User: The target is the plasmid stabilization system protein from Hyphomicrobiales.

Target sequence: MKLVFDDQALADIENIFRWISQDNAAAAKAVVDRLLGSIELLISFPLIGRVGRESGTFEWVVPRLPYIVVYEIHQHADQVLITAVFHGAQDRSRDTEDSE

Starting binder: SRTARRLGLLAVMADLLVAKERGELPSREELERLLERMRRSREEIKREAAEYLRETAGARSAEARRERRAVAAFFRAQIRQAEELIRLIEEMLQ

The predicted pose of the binder on its target:
């Protein structure tokens, strides 16, 4: 399978870098490198995530980072489409209000 | 592809900021070459954006107009990213 990024997912990754780099450029680079490296696992293990909140999506909590990757599996196109990346603290606040 | 270009610009930005933080900046000559390359890339992105907008000026359906706006926003984000990188390099050359 091949890995494809939606424009929103790219913007999310860039914003994560920007946010952290205000205080620590080396940490920002390390986080983004780990995030991108972890996302590559979805090529081999696309079912590692849970069913996402939006129809047709999956969500995967990136190990040892506070980020959640939203993606779709497009079997016919042989691709994994990354649609968003967000901070778990934002999702936790919304999950508390919207869950159930 | 647009994904590769966008992630490539982020990687260059990250490397420069780390180098600045560590006091390990590239030579003046390397920065000048990178600056010229980034300026060319900015102009190429602008040309591609203009061409896309011209080719899609006839978009009529709500779906087509929405897609056109999204692609235009993507080009604007790439141009802004290139411009930020250019400013960073210019500052380092001072």
């Amino acid at each position: 399978m091949k890995l494809v990024f939606d424009d929103q997912a790219l913007a999310d990754i860039e914003n994560i870098f920007r946010w952290i780099s205000q205080d620590n450029a080396a940490a920002a680079k390390a986080v983004v490198d780990r995030l991108l490296g972890s996302i590559e696992l979805l090529i081999s293990f696309p079912l590692i995530g849970r069913v996402g909140r939006e129809s047709g999506t999956f969500e995967w909590v990136v190990p040892r980072l506070p980020y959640i990757v939203v993606y779709e599996i497009h079997q016919h196109a042989d691709q994994v489409l990354i649609t968003a990346v967000f901070h778990g603290a934002q999702d936790r606040s919304r999950d508390t209000e919207d869950s159930e | 592809s647009r994904t590769a270009r966008r992630l490539g610009l982020l990687a260059v930005m990250a490397d420069l900021l780390v180098a600045k933080e560590r006091g390990e900046l590239p030579s003046r000559e390397e920065l000048e070459r990178l600056l010229e390359r980034m300026r060319r890339s900015r102009e190429e992105i602008k040309r591609e954006a203009a061409e896309y907008l011209r080719e899609t000026a006839g978009a009529r359906s709500a779906e087509a107009r929405r897609e056109r706006r999204a692609v235009a926003a993507f080009f604007r984000a790439q141009i802004r990213q290139a411009e930020e990188l250019i400013r960073l390099i210019e500052e380092m050359l001072q």

All structures and binding effects discussed here are computed predictions rather than measurements.

The first step is A14->Y in the binder. How does it fare?

Expert: It is predicted to weaken binding greatly, so the starting design remains the incumbent. A14, on binder helix 1, sits against target F17 and K29. With tyrosine there, the binder has no reliable placement on the target. The likely reason is that a space suited to a methyl group cannot take an aromatic ring.

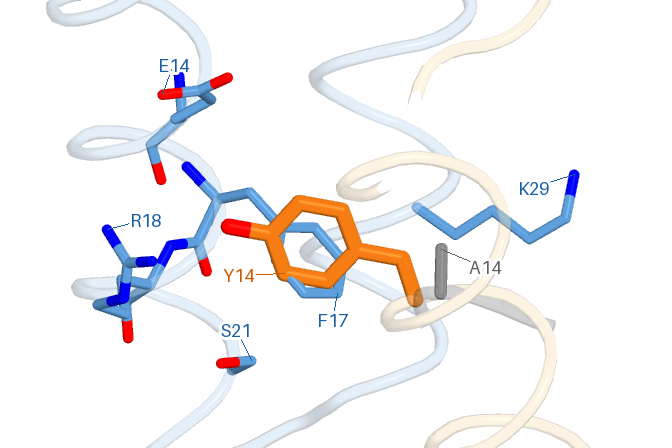
A14->Y overlaid on the earlier pose, with the old side chain gray, the new one orange, and target E14, F17, R18, S21 and K29 blue. Each close-up shows one of several predicted models, with close polar atoms joined by dashes; the discussion ignores those that don't recur across predictions.

User: What about L17->I/A70->R/Q81->N?

Expert: Together they score far below the incumbent. On helix 1, I17 keeps the leucine's contact with target F17 and adds target A25. On helix 3, R70 grazes target D6 where alanine grazes D7, and N81 hydrogen-bonds to target E14 and R18 where glutamine only brushes E14. Elsewhere, binder E21 loses its hydrogen bond to the backbone of target A26. That loss may outweigh the gains, but no single mutation can be blamed.

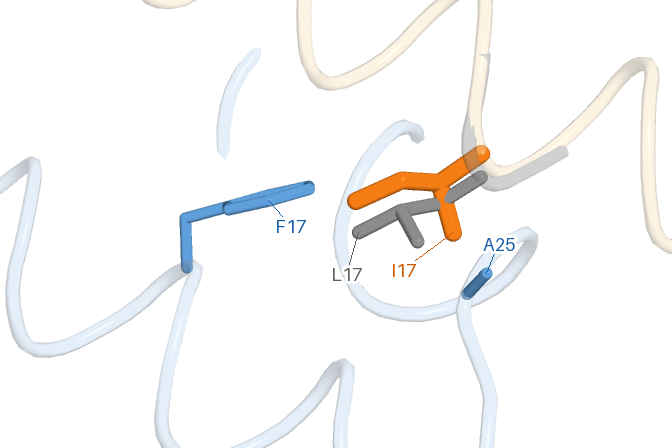
L17->I beside target F17 and A25.

User: What does E21->Y do?

Expert: Predicted binding weakens sharply. Binder E21, on helix 1, rests against target A25 and hydrogen-bonds to the backbone of A25 and A26, whereas the tyrosine variant cannot be positioned with confidence. A carboxylate can accept hydrogen bonds from neighbouring backbone NH groups, an arrangement that a bulky phenol probably cannot reproduce.

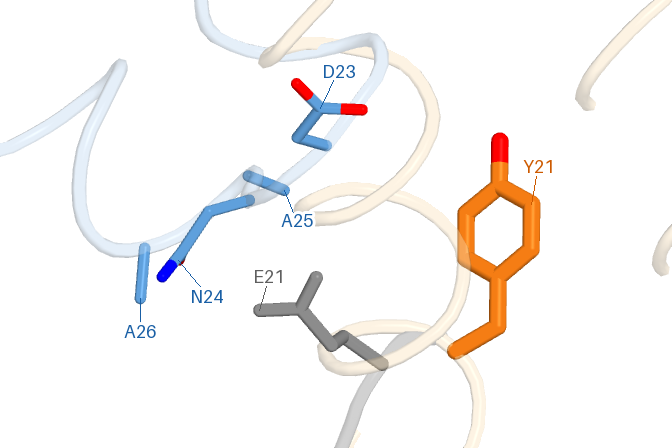
E21->Y overlaid on the earlier pose, near target D23, N24, A25 and A26.

User: And D15->W?

Expert: This variant scores far below the incumbent. D15 on helix 1 makes only glancing contact with target K29, yet tryptophan leaves the complex uncertain. Losing a negative charge near the lysine could matter, as could the added bulk.

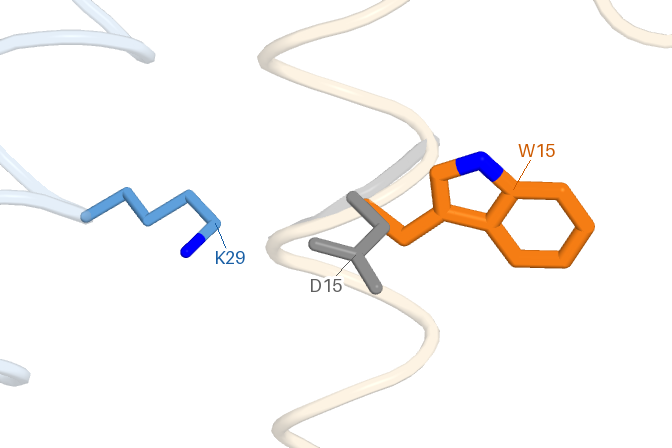
D15->W superimposed on the earlier pose, with target K29.

User: How does E21->F/F74->N/E84->Q compare?

Expert: The combination is predicted to weaken binding severely, and no dependable bound arrangement emerges. It removes the glutamate that holds the backbone of target A25 and A26, the helix 3 ring that lies on target D7 and L10, and the helix 3 charge that pairs with target R18. Each loss is plausibly harmful, but this step does not separate them.

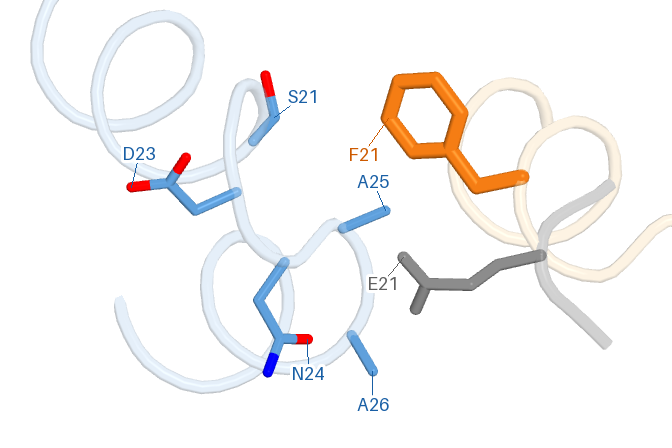
E21->F with target S21, D23, N24, A25 and A26.

User: What happens with Q81->D?

Expert: It scores far below the incumbent. Binder Q81 only brushes target E14. Aspartate forms a salt bridge with target R18, and binder E21 gains contact with target N24, but the new negative charge also lies close to that of E14. Repulsion may cost more than the bridge returns, so a new charge has to be judged against all its neighbours.

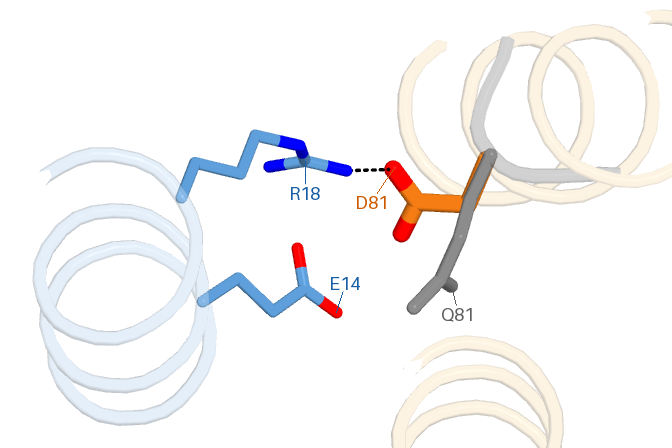
Q81->D alongside target E14 and R18.

User: The next step is R22->Y. What is the result?

Expert: The mutation is predicted to weaken binding. R22 on helix 1 hardly reaches target A26, while tyrosine settles against it. That closer contact does not explain the decline.

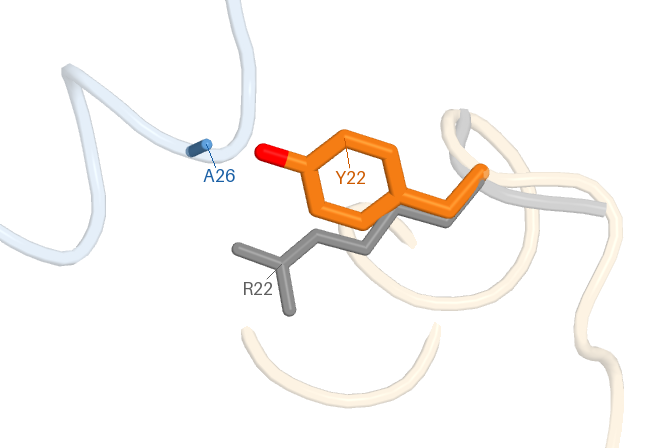
R22->Y next to target A26.

User: How about A70->N?

Expert: It scores about level with the incumbent and is not kept. Binder A70 skims target D7, and asparagine makes no lasting contact with the target, so little seems to be lost or gained.

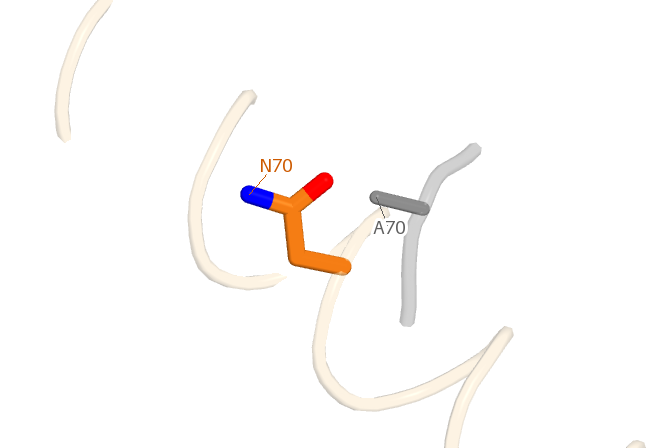
A70->N, with no target residue near enough to draw.

User: What is the effect of L7->W?

Expert: Binding is predicted to weaken by a wide margin. Binder L7, on helix 1, makes a hydrophobic contact with target L10, and the tryptophan variant finds no convincing fit. Tryptophan is also hydrophobic, which suggests that its size or shape is the trouble.

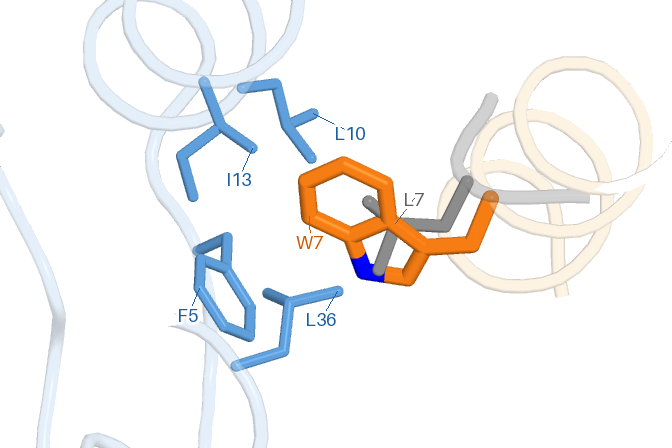
L7->W among target F5, L10, I13 and L36.

User: And L7->K, at the same position?

Expert: Lysine also scores far below the incumbent. The leucine's contact with target L10 again gives way to an uncertain complex, perhaps because a charge is costly to bury on a nonpolar surface. Taken together, the two variants suggest that this site needs both moderate size and hydrophobic character.

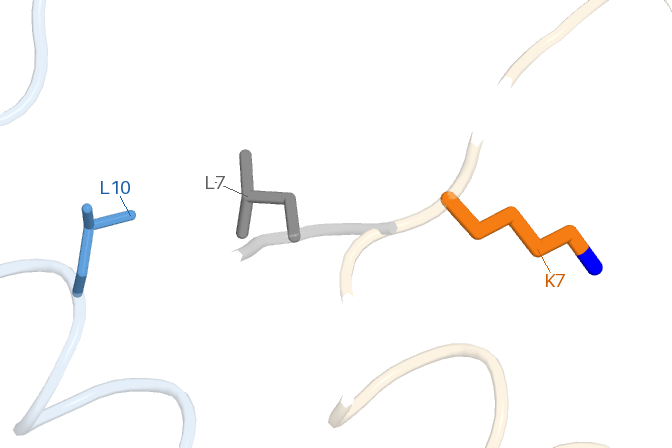
L7->K overlaid on the earlier pose, beside target L10.

User: What comes of Q78->L?

Expert: It is predicted to strengthen binding, and this variant becomes the incumbent. Neither glutamine nor leucine at this helix 3 position touches the target consistently. The interface shifts elsewhere: binder R6 gains a salt bridge with target D7 and stops packing against target E14, while binder F74 loses its contact with D7. Leucine may stabilize the helix or its fit within the binder, though the contacts do not establish a cause.

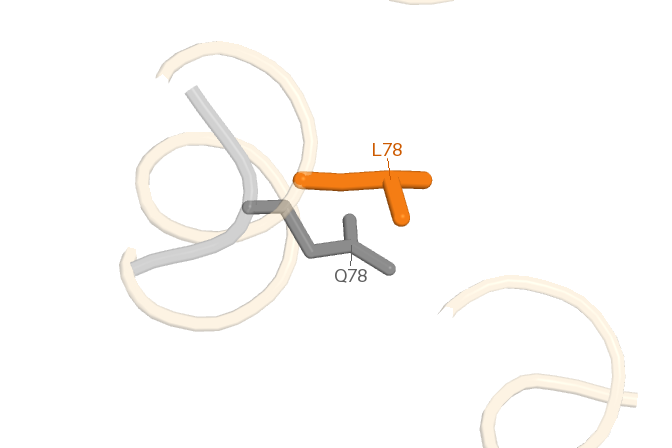
Q78->L, with no target residue within drawing range.

User: With L78 carried forward, how does E21->L do?

Expert: It scores far below the new incumbent, and the binder's placement becomes doubtful. A leucine side chain cannot make the glutamate's hydrogen bonds to the backbone of target A25 and A26. Since leucine is much smaller than tyrosine and also fares poorly, the missing polar interaction is a likelier explanation than bulk alone.

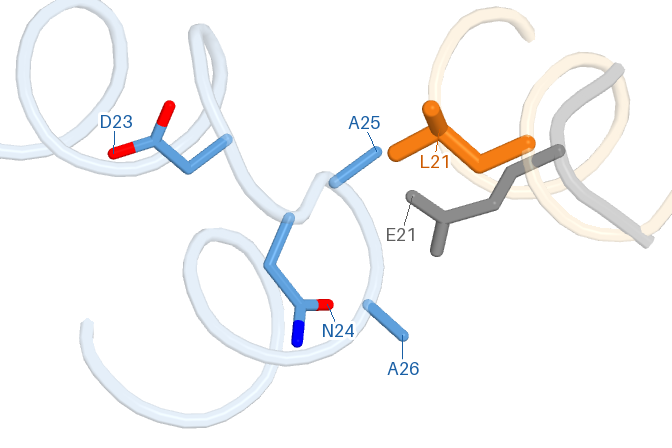
E21->L superimposed on the earlier pose, with target D23, N24, A25 and A26.

User: What about A70->R by itself?

Expert: This mutation scores above the incumbent and is kept alongside L78. Binder A70 has no persistent target contact in this background, while arginine just reaches target D7. A long, positive side chain near an acidic residue could supply an attraction that alanine and asparagine lack. The result hints that L17->I or Q81->N, or both, drive the poor showing of the earlier combination, although that design also lacks L78.

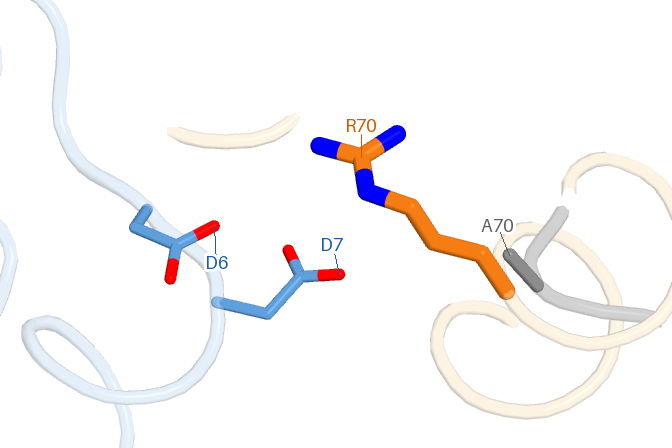
A70->R near target D6 and D7.

User: What does L10->Y do in the binder?

Expert: It is predicted to weaken binding greatly. Binder L10, on helix 1, lies against target E14 and F17. Tyrosine keeps F17 but trades E14 for target V32. Meanwhile binder D15 gains a salt bridge with target K29, and binder F74 gains contact with target D7 and L10. These additions do not account for the outcome, though the larger, polar-tipped ring may fit the site poorly.

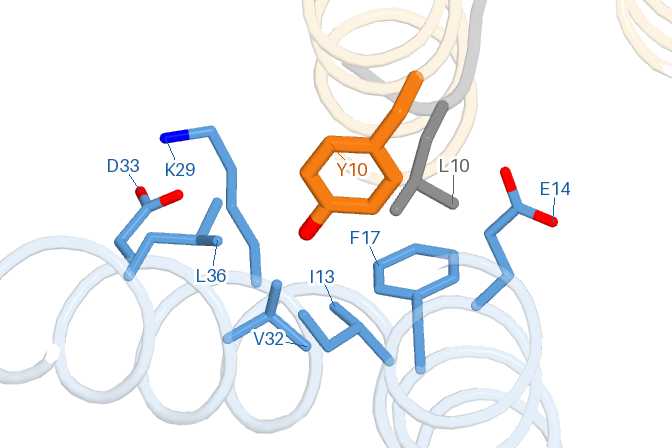
L10->Y amid target I13, E14, F17, K29, V32, D33 and L36.

User: And L10->Q?

Expert: Glutamine scores far below the incumbent too. Where leucine rests on target E14 and F17, this variant yields no trustworthy bound structure. Glutamine is fairly close to leucine in size, so the polar amide is the likely problem. Both replacements bring a polar group into a site that appears to prefer plain hydrocarbon.

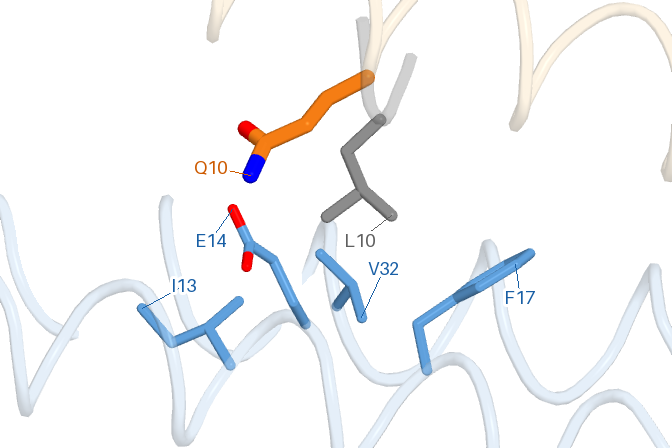
L10->Q overlaid on the earlier pose, with target I13, E14, F17 and V32.

User: How does A49->K/A77->V/L78->M fare?

Expert: The set is predicted to strengthen binding greatly and gives a new incumbent. Position 49 is on helix 2, positions 77 and 78 are on helix 3, and none holds a target contact before or after. Elsewhere, binder R6 regains its packing against target E14, binder D15 forms a salt bridge with target K29, and binder R70 settles onto target D7. The mutations may adjust how the helices sit together and present these side chains, but none can be credited individually.

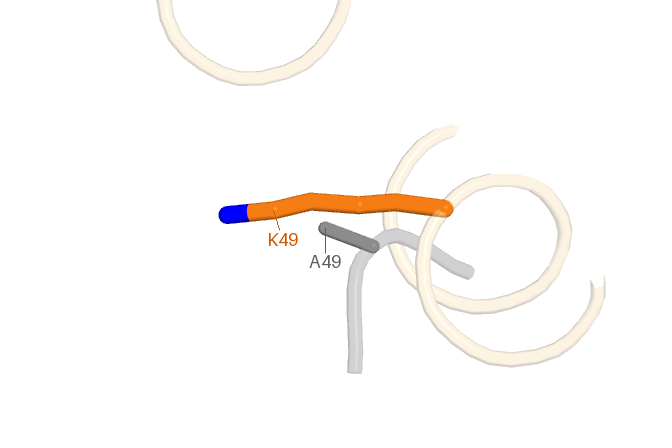
A49->K, with no target residue close enough to appear.

User: Which design is best overall?

Expert: The one carrying A49->K/A70->R/A77->V/Q78->M relative to the start. It scores far above the starting binder, and its interface is predicted with confidence.

Final binder: SRTARRLGLLAVMADLLVAKERGELPSREELERLLERMRRSREEIKREKAEYLRETAGARSAEARRERRRVAAFFRVMIRQAEELIRLIEEMLQ

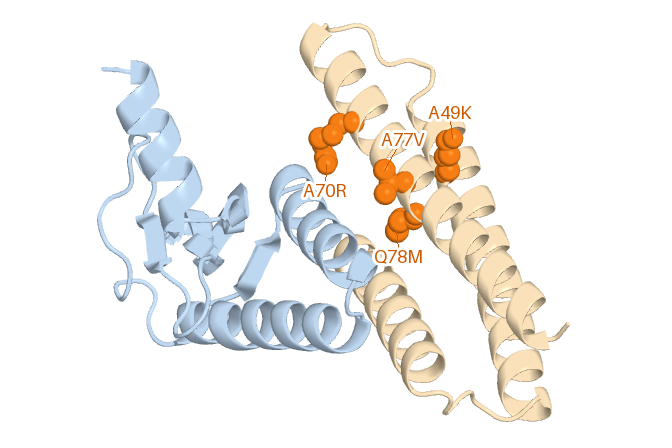
The whole final complex, with the target pale blue, the binder pale orange, and side chains that differ from the start as orange spheres.

User: What does this target want from a binder?

Expert: The predictions favor a closely fitting, mostly nonpolar face on helix 1. Binder T3 meets target F5 and L10, and binder L7 meets target L10 and L36. Binder L10, A14 and L17 gather around target F17, while binder V18 lies on target A25 and K29. Among the residues tried, leucine is preferred at binder positions 7 and 10, and the small alanine at 14.

Around that face, they favor matched polar groups, notably glutamate at binder position 21 for the backbone of target A25 and A26. In the final model, binder R6, D15 and R70 form salt bridges with target E14, K29 and D7, respectively. Helix 3 also lays aromatic F74 on target D7 and L10, and neutral Q81 hydrogen-bonds to target E14. Away from the interface, binder K49, V77 and M78 are favored as a set.

The predictions argue against large aromatics at binder positions 7, 10, 14 and 15, charged or polar replacements for the leucines at 7 and 10, hydrophobic or aromatic replacements for E21, tyrosine at 22, and a negative charge at 81 beside target E14.